# Shaping a minibinder for the protease Prp

The site on Prp, a ribosomal processing cysteine protease from Lactobacillales, poses a problem of fit. Its helices mix small alanines and glycines with larger greasy residues, bordered by charged and polar groups. A binder must cover this uneven surface without crowding it or burying unpaired charges. All structures and binding outcomes here are computed predictions rather than experimental measurements.

Target sequence: MIKVQFKENQDKHFVSMEISGHAMAGDYGEDVVCAGVSALSIALVNNLERMAGIQALVESDPEAGYLYVELPRELTAEQRALVDILFEQCQLALKEDIASNYPDYVQYVQG

Starting binder, the first parent sequence: SPSSSAERALKLLEKFSEVFGSDIEEFVKAFEKAVKNGEVDEAIFKMVKIVLRNLALMNPLDDEMSKELEEILN

Backbone model:
Amino acid sequence: MIKVQFKENQDKHFVSMEISGHAMAGDYGEDVVCAGVSALSIALVNNLERMAGIQALVESDPEAGYLYVELPRELTAEQRALVDILFEQCQLALKEDIASNYPDYVQYVQG
Amino acid sequence: SPSSSAERALKLLEKFSEVFGSDIEEFVKAFEKAVKNGEVDEAIFKMVKIVLRNLALMNPLDDEMSKELEEILN
Repeated sequence: MIKVQFKENQDKHFVSMEISGHAMAGDYGEDVVCAGVSALSIALVNNLERMAGIQALVESDPEAGYLYVELPRELTAEQRALVDILFEQCQLALKEDIASNYPDYVQYVQG
Repeated sequence: SPSSSAERALKLLEKFSEVFGSDIEEFVKAFEKAVKNGEVDEAIFKMVKIVLRNLALMNPLDDEMSKELEEILN
């Protein structure tokens, strides 16, 4: 089971994203589902830098299926606006497009 | 046909990897394996559509890639 969790601060701004675990054993669509989650989550990390100029704190263990992304505490108003869009896009994709369609493989964890 | 559509999606995804690089490298490999093995079912093809659509939302495509994406998504 892949677990996806986003955290927000008290002002409802995103703070972090955490992805952990693997889809269960077997070749039936598992590799593509895991890789799809990875593609969208890695794209978030790279878009933070490419579009917002932000170096997030990233902790990863690809063999464990682990990715943790934490935003810097201090962001400009322009960076905050872009980050909110980038994080929301990724959250909606992982929650609404992937977890809802692949519930046997991916679980979105509330808060 | 699903086989023909899967091969078209793989070609478009490979063009995306020229833009996104390592972001999607593992996804391209996983989908390519499924295509080569004749194992692309509706669930796998849906994941390809999800990935392509969401990557395209954040990055402008040229006219050719946009047309190919529209044909795959429809």

Changed residues belong to the binder, and the residues they contact belong to the target.

## Asparagine in place of Met47, leucine in place of Met58

What happens when both third-helix methionines change? Met47 touches Val32, Val33, Gly36, Ile98 and Tyr102; Met58 touches Met51, Leu86 and Gln89.

Result: The calculation strongly disfavors this mutant. Asn47 keeps only Val33 and Tyr102, and Leu58 only Gln89. Short, polar asparagine probably underfills a greasy hollow, though either change could contribute.

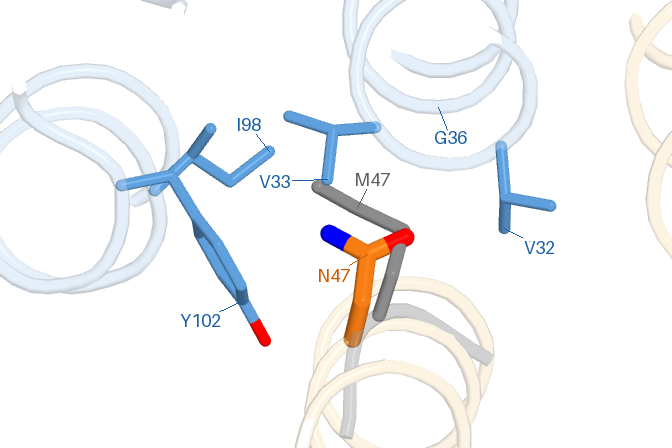
Asparagine (orange) in place of Met47 (gray), with target Val32, Ile98 and Tyr102 (blue). Dashes in these pictures mark polar contacts in a single prediction; the discussion ignores those that don't recur across predictions.

## Serine in place of Ala43, valine in place of Ile44

How do modest third-helix changes fare? The binder's Ala43 hydrogen-bonds through its backbone to Tyr102, while Ile44 rests against Gly29 and Val32.

Result: The prediction hardly moves. Serine preserves the backbone bond, and valine retains Val32, suggesting that Gly29 contact is dispensable.

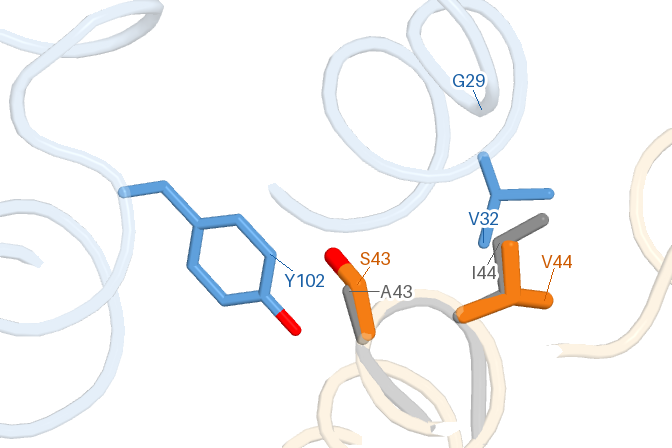
Serine in place of Ala43 and valine in place of Ile44, with target Gly29, Val32 and Tyr102.

## Tyrosine in place of Phe27, asparagine in place of Ile44

What does added polarity do? Second-helix Phe27 covers Val32, Ala35 and Gly36, and Ile44 shares Val32.

Result: This mutant is disfavored. Tyr27 loses Val32, while Asn44 hydrogen-bonds to Tyr28. That bond may not repay bringing polar groups onto a nonpolar patch.

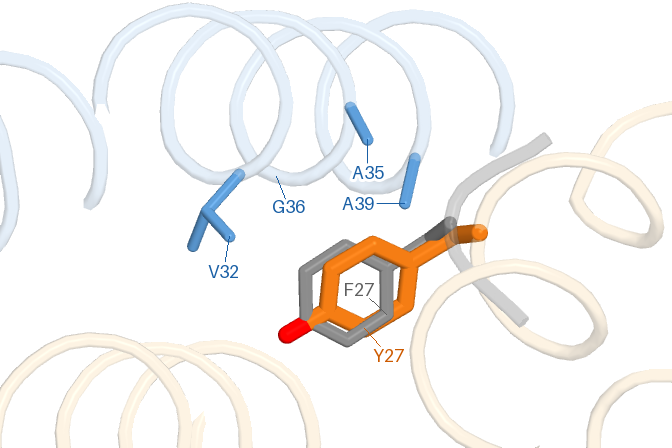
Tyrosine in place of Phe27, with target Val32, Ala35 and Gly36.

## Leucine in place of Phe20 and Phe27

Do these rings matter? First-helix Phe20 grazes Arg50, whereas Phe27 spans Val32, Ala35 and Gly36.

Result: The calculation finds little difference. Leu20 still grazes Arg50 and Leu27 touches only Ala35, so a smaller hydrophobic residue apparently can serve.

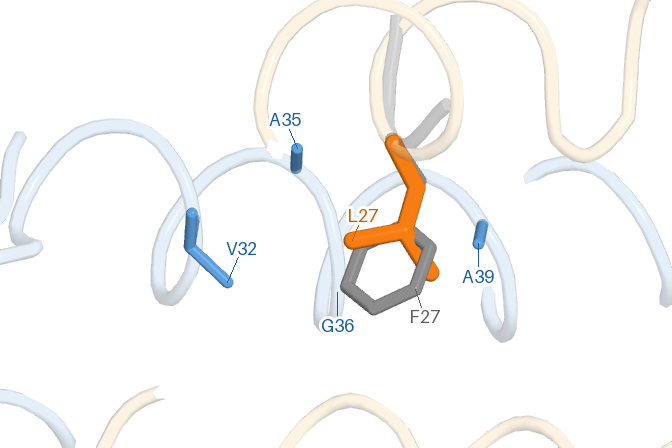
Leucine in place of Phe27, with target Val32, Ala35 and Gly36.

## Serine in place of Ala30, leucine in place of Ile44

How sensitive is the packing around Val32? Second-helix Ala30 touches it and Asp31; Ile44 touches it and Gly29.

Result: The pair is heavily disfavored. Ser30 makes no lasting contact, Leu44 keeps only Val32, and the binder's Phe27 loses Val32. Serine's polarity or leucine's different branching may unsettle this cluster.

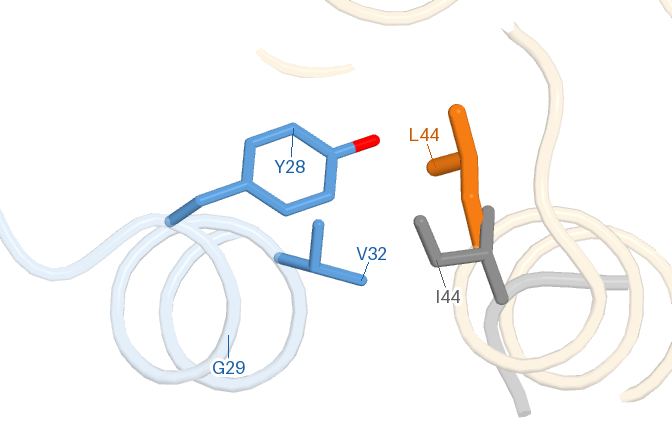
Leucine in place of Ile44, with target Tyr28, Gly29 and Val32.

## Valine in place of Ala30, glutamate in place of Asp63

What follows from lengthening two side chains? Ala30 meets Asp31 and Val32, while fourth-helix Asp63 has no stable target contact.

Result: The calculation is indifferent. Val30 adds Ala35, but the binder's Ile44 loses Gly29, and Glu63 remains unengaged. Valine appears to fit without clear benefit.

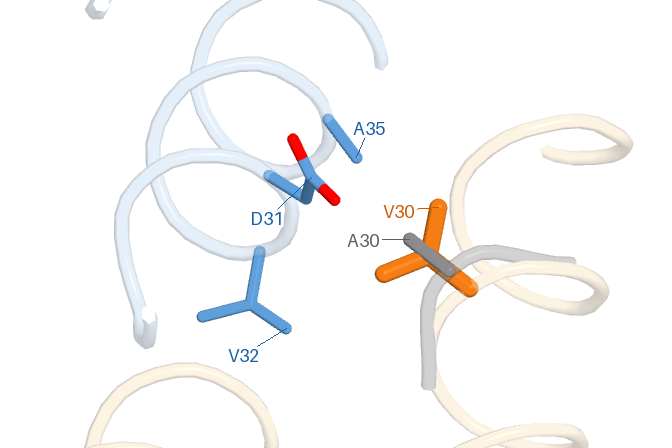
Valine in place of Ala30, with target Asp31, Val32 and Ala35.

## Arginine in place of Phe27, glutamate in place of Ala30

How does the second helix respond to charges? Both original residues touch Val32; Phe27 also covers Ala35 and Gly36, and Ala30 meets Asp31.

Result: This mutant is sharply disfavored. Arg27 lies against Ala35 and Ser38, Glu30 merely brushes Met24, and the binder's Asp23 loses its Asn46 hydrogen bond. Charges probably suit this patch poorly, and Asp31 may repel glutamate.

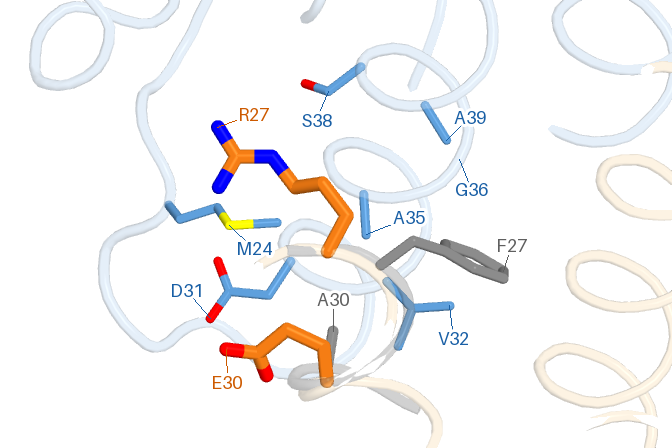
Arginine in place of Phe27 and glutamate in place of Ala30, with target Met24, Asp31, Val32 and Ser38.

## Serine in place of Ala43, phenylalanine in place of Leu55

What do a hydroxyl and a ring bring to the third helix? The binder's Ala43 bonds through its backbone to Tyr102, and Leu55 touches Leu40.

Result: The calculation favors this mutant, which becomes the parent sequence. Ser43 keeps its bond, while Phe55 spreads across the target's Ala39, Leu40 and Ala43. Since serine appeared in an earlier neutral pair, the ring's wider coverage is the likelier cause.

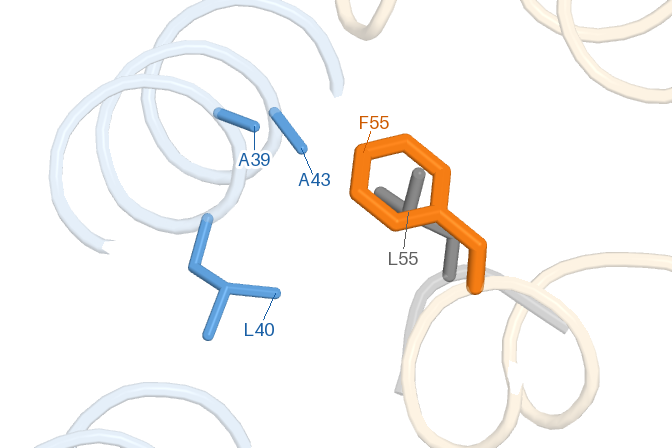
Phenylalanine in place of Leu55, with target Ala39, Leu40 and Ala43.

## Tryptophan in place of Phe27, lysine in place of Ala30

How do larger residues fare here? Phe27 covers Val32, Ala35 and Gly36, while Ala30 now touches only Val32.

Result: They are strongly disfavored. Trp27 retains just Ala35, and Lys30 forms a salt bridge with Asp31 as the binder's Lys33 loses its own. The bulk may be excessive, with one bridge merely replacing another.

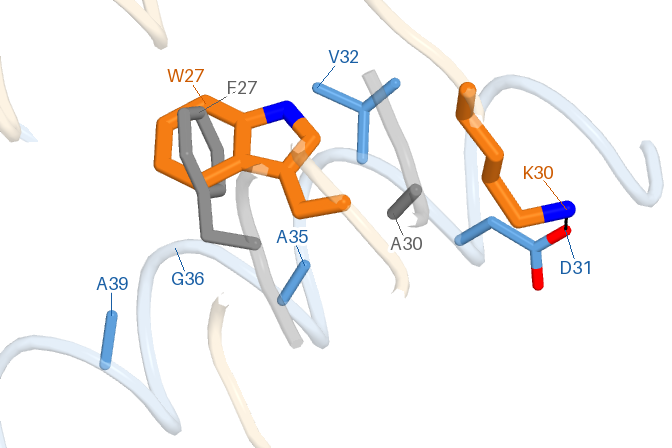
Tryptophan in place of Phe27 and lysine in place of Ala30, with target Asp31, Val32 and Ala35.

## Arginine in place of Asn54, leucine in place of Phe55

What happens when these neighbors change together? Asn54 touches Leu40 and hydrogen-bonds to Asp97; Phe55 covers the target's Ala39, Leu40 and Ala43.

Result: The mutant is disfavored. Arg54 forms a salt bridge with Asp97 and touches Leu92 and Ala93, but Leu55 scarcely reaches the target. Lost ring packing plausibly outweighs the bridge.

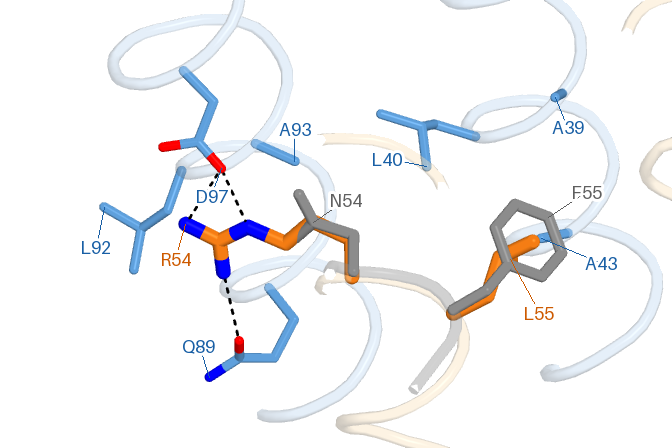
Arginine in place of Asn54 and leucine in place of Phe55, with target Leu40, Ala43 and Asp97.

## Glutamate in place of Phe27, aspartate in place of Asn54

What is the effect of two acids? Phe27 lies over Val32, Ala35 and Gly36, and Asn54 bonds to Asp97.

Result: The calculation disfavors them by a wide margin. Glu27 hydrogen-bonds to Ser38 and Asp54 to Gln89, but the Asp97 bond disappears, as does the bridge from the binder's Asp23 to Arg50. Charge burial and repulsion from Asp97 are plausible costs.

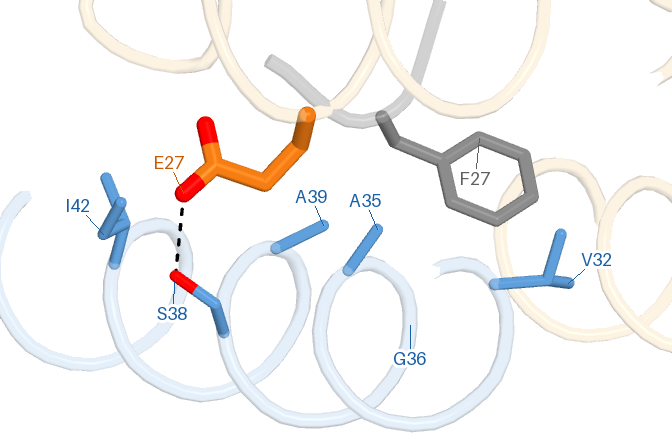
Glutamate in place of Phe27, with target Ala35, Ser38 and Ala39.

## Leucine in place of Lys46, tyrosine in place of Phe55

Does removing a charge and adding a hydroxyl matter? Third-helix Lys46 leans on Asn101 and Tyr102; Phe55 covers the target's Ala39, Leu40 and Ala43.

Result: The mutant is neither favored nor disfavored. Leu46 keeps both contacts, suggesting the charge is unnecessary. Tyr55 loses the target's Ala43 but hydrogen-bonds to Ala39's backbone, perhaps an even trade.

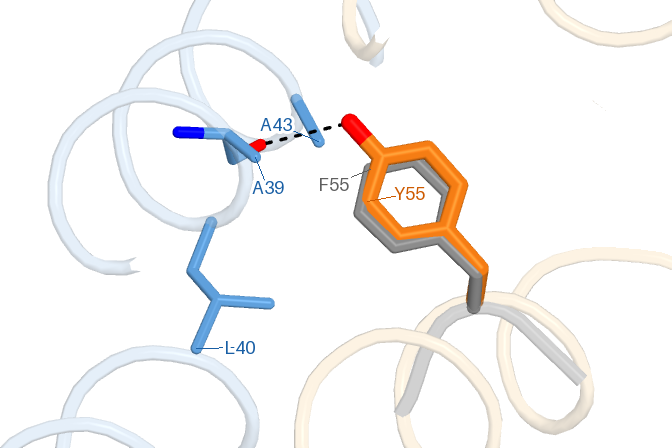
Tyrosine in place of Phe55, with target Ala39, Leu40 and Ala43.

## Phenylalanine in place of Asn54, threonine in place of Leu57

What if these third-helix positions swap polarity? Asn54 meets Leu40 and Asp97, while Leu57 skims Gln89.

Result: The prediction stays about level. Phe54 contacts Leu40, Gln89, Cys90 and Ala93, and Thr57 remains peripheral. New packing may offset losing the Asp97 bond and Phe55's contact with Leu40.

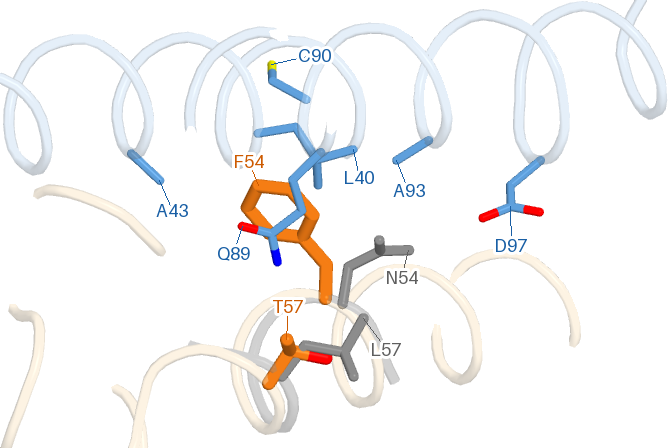
Phenylalanine in place of Asn54 and threonine in place of Leu57, with target Leu40, Gln89 and Ala93.

## Valine in place of Ala30, lysine in place of Asn59

How does this helix-and-loop pairing fare? Ala30 touches Val32, and Asn59, in a loop, has no persistent target contact.

Result: Favored by the calculation, this mutant becomes the parent sequence. Val30 reaches Asp31, Val32 and Ala35, while Lys59 stays unengaged. Extra packing may help, but valine appeared in a neutral pair earlier, so contacts alone cannot explain the gain.

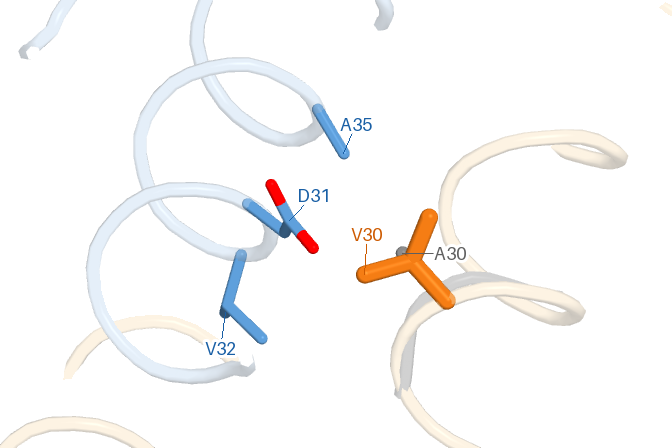
Valine in place of Ala30, with target Asp31, Val32 and Ala35.

## Valine in place of Ile44, leucine in place of Met58

What does shortening these residues do? Ile44 now touches Tyr28, Gly29 and Val32, and Met58 the target's Ala43.

Result: The calculation shows no clear preference. Val44 keeps Val32, and Leu58 shifts to Gln89. This tolerance points to asparagine at 47 as the likelier liability in the first mutant.

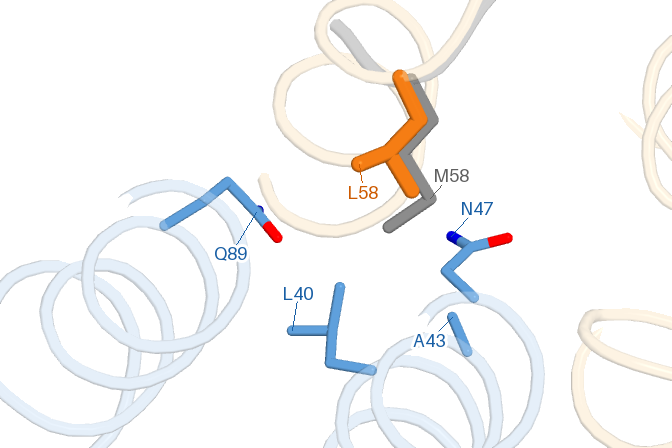
Leucine in place of Met58, with target Ala43 and Gln89.

## Isoleucine in place of Phe27 and Asp41

How does isoleucine suit these sites? Phe27 covers Val32, Ala35 and Gly36, while loop residue Asp41 brushes Tyr28.

Result: This mutant is disfavored. Ile27 loses Gly36, and Ile41 makes no lasting contact. Because leucine at 27 lost more without penalty, isoleucine's branching or the altered loop may be responsible.

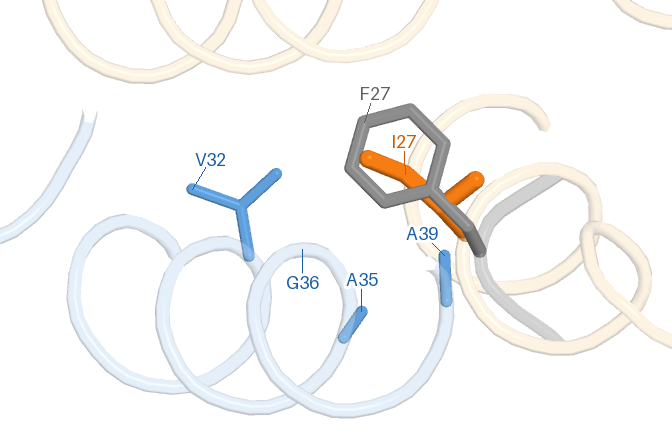
Isoleucine in place of Phe27, with target Val32, Ala35 and Gly36.

## What this target wants

The best design carries Val30, Ser43, Phe55 and Lys59. The calculation strongly favors it over the start and models its interface confidently.

Final binder: SPSSSAERALKLLEKFSEVFGSDIEEFVKVFEKAVKNGEVDESIFKMVKIVLRNFALMKPLDDEMSKELEEILN

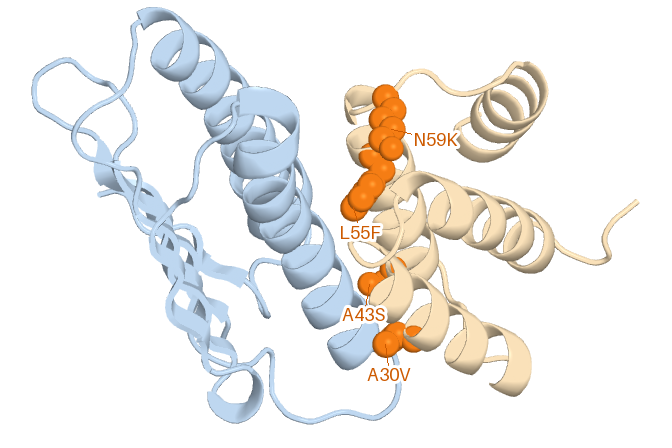
The final complex, with the target pale blue, the binder pale orange and changed side chains as orange spheres.

Changes came in pairs, so individual preferences are inferences. The predictions favor a hydrophobic cluster around the target's Val32: phenylalanine or leucine at binder position 27, valine or alanine at 30, isoleucine or valine at 44, and methionine at 47 reaching toward Ile98 and Tyr102. They also favor phenylalanine or tyrosine at 55, over the target's Ala39 and Leu40.

Around this core, the binder's Asp23 pairs with Asn46 and Arg50, its Ile50 rests on Asp97 and Ile98, and the backbones of 43 and 47 bond to Tyr102. Position 54 accepts asparagine or phenylalanine.

The predictions argue against charged residues at 27 or 30, tryptophan at 27, asparagine at 44 or 47, and aspartate at 54. New hydrogen bonds and salt bridges seldom appear to repay disturbed hydrophobic packing here.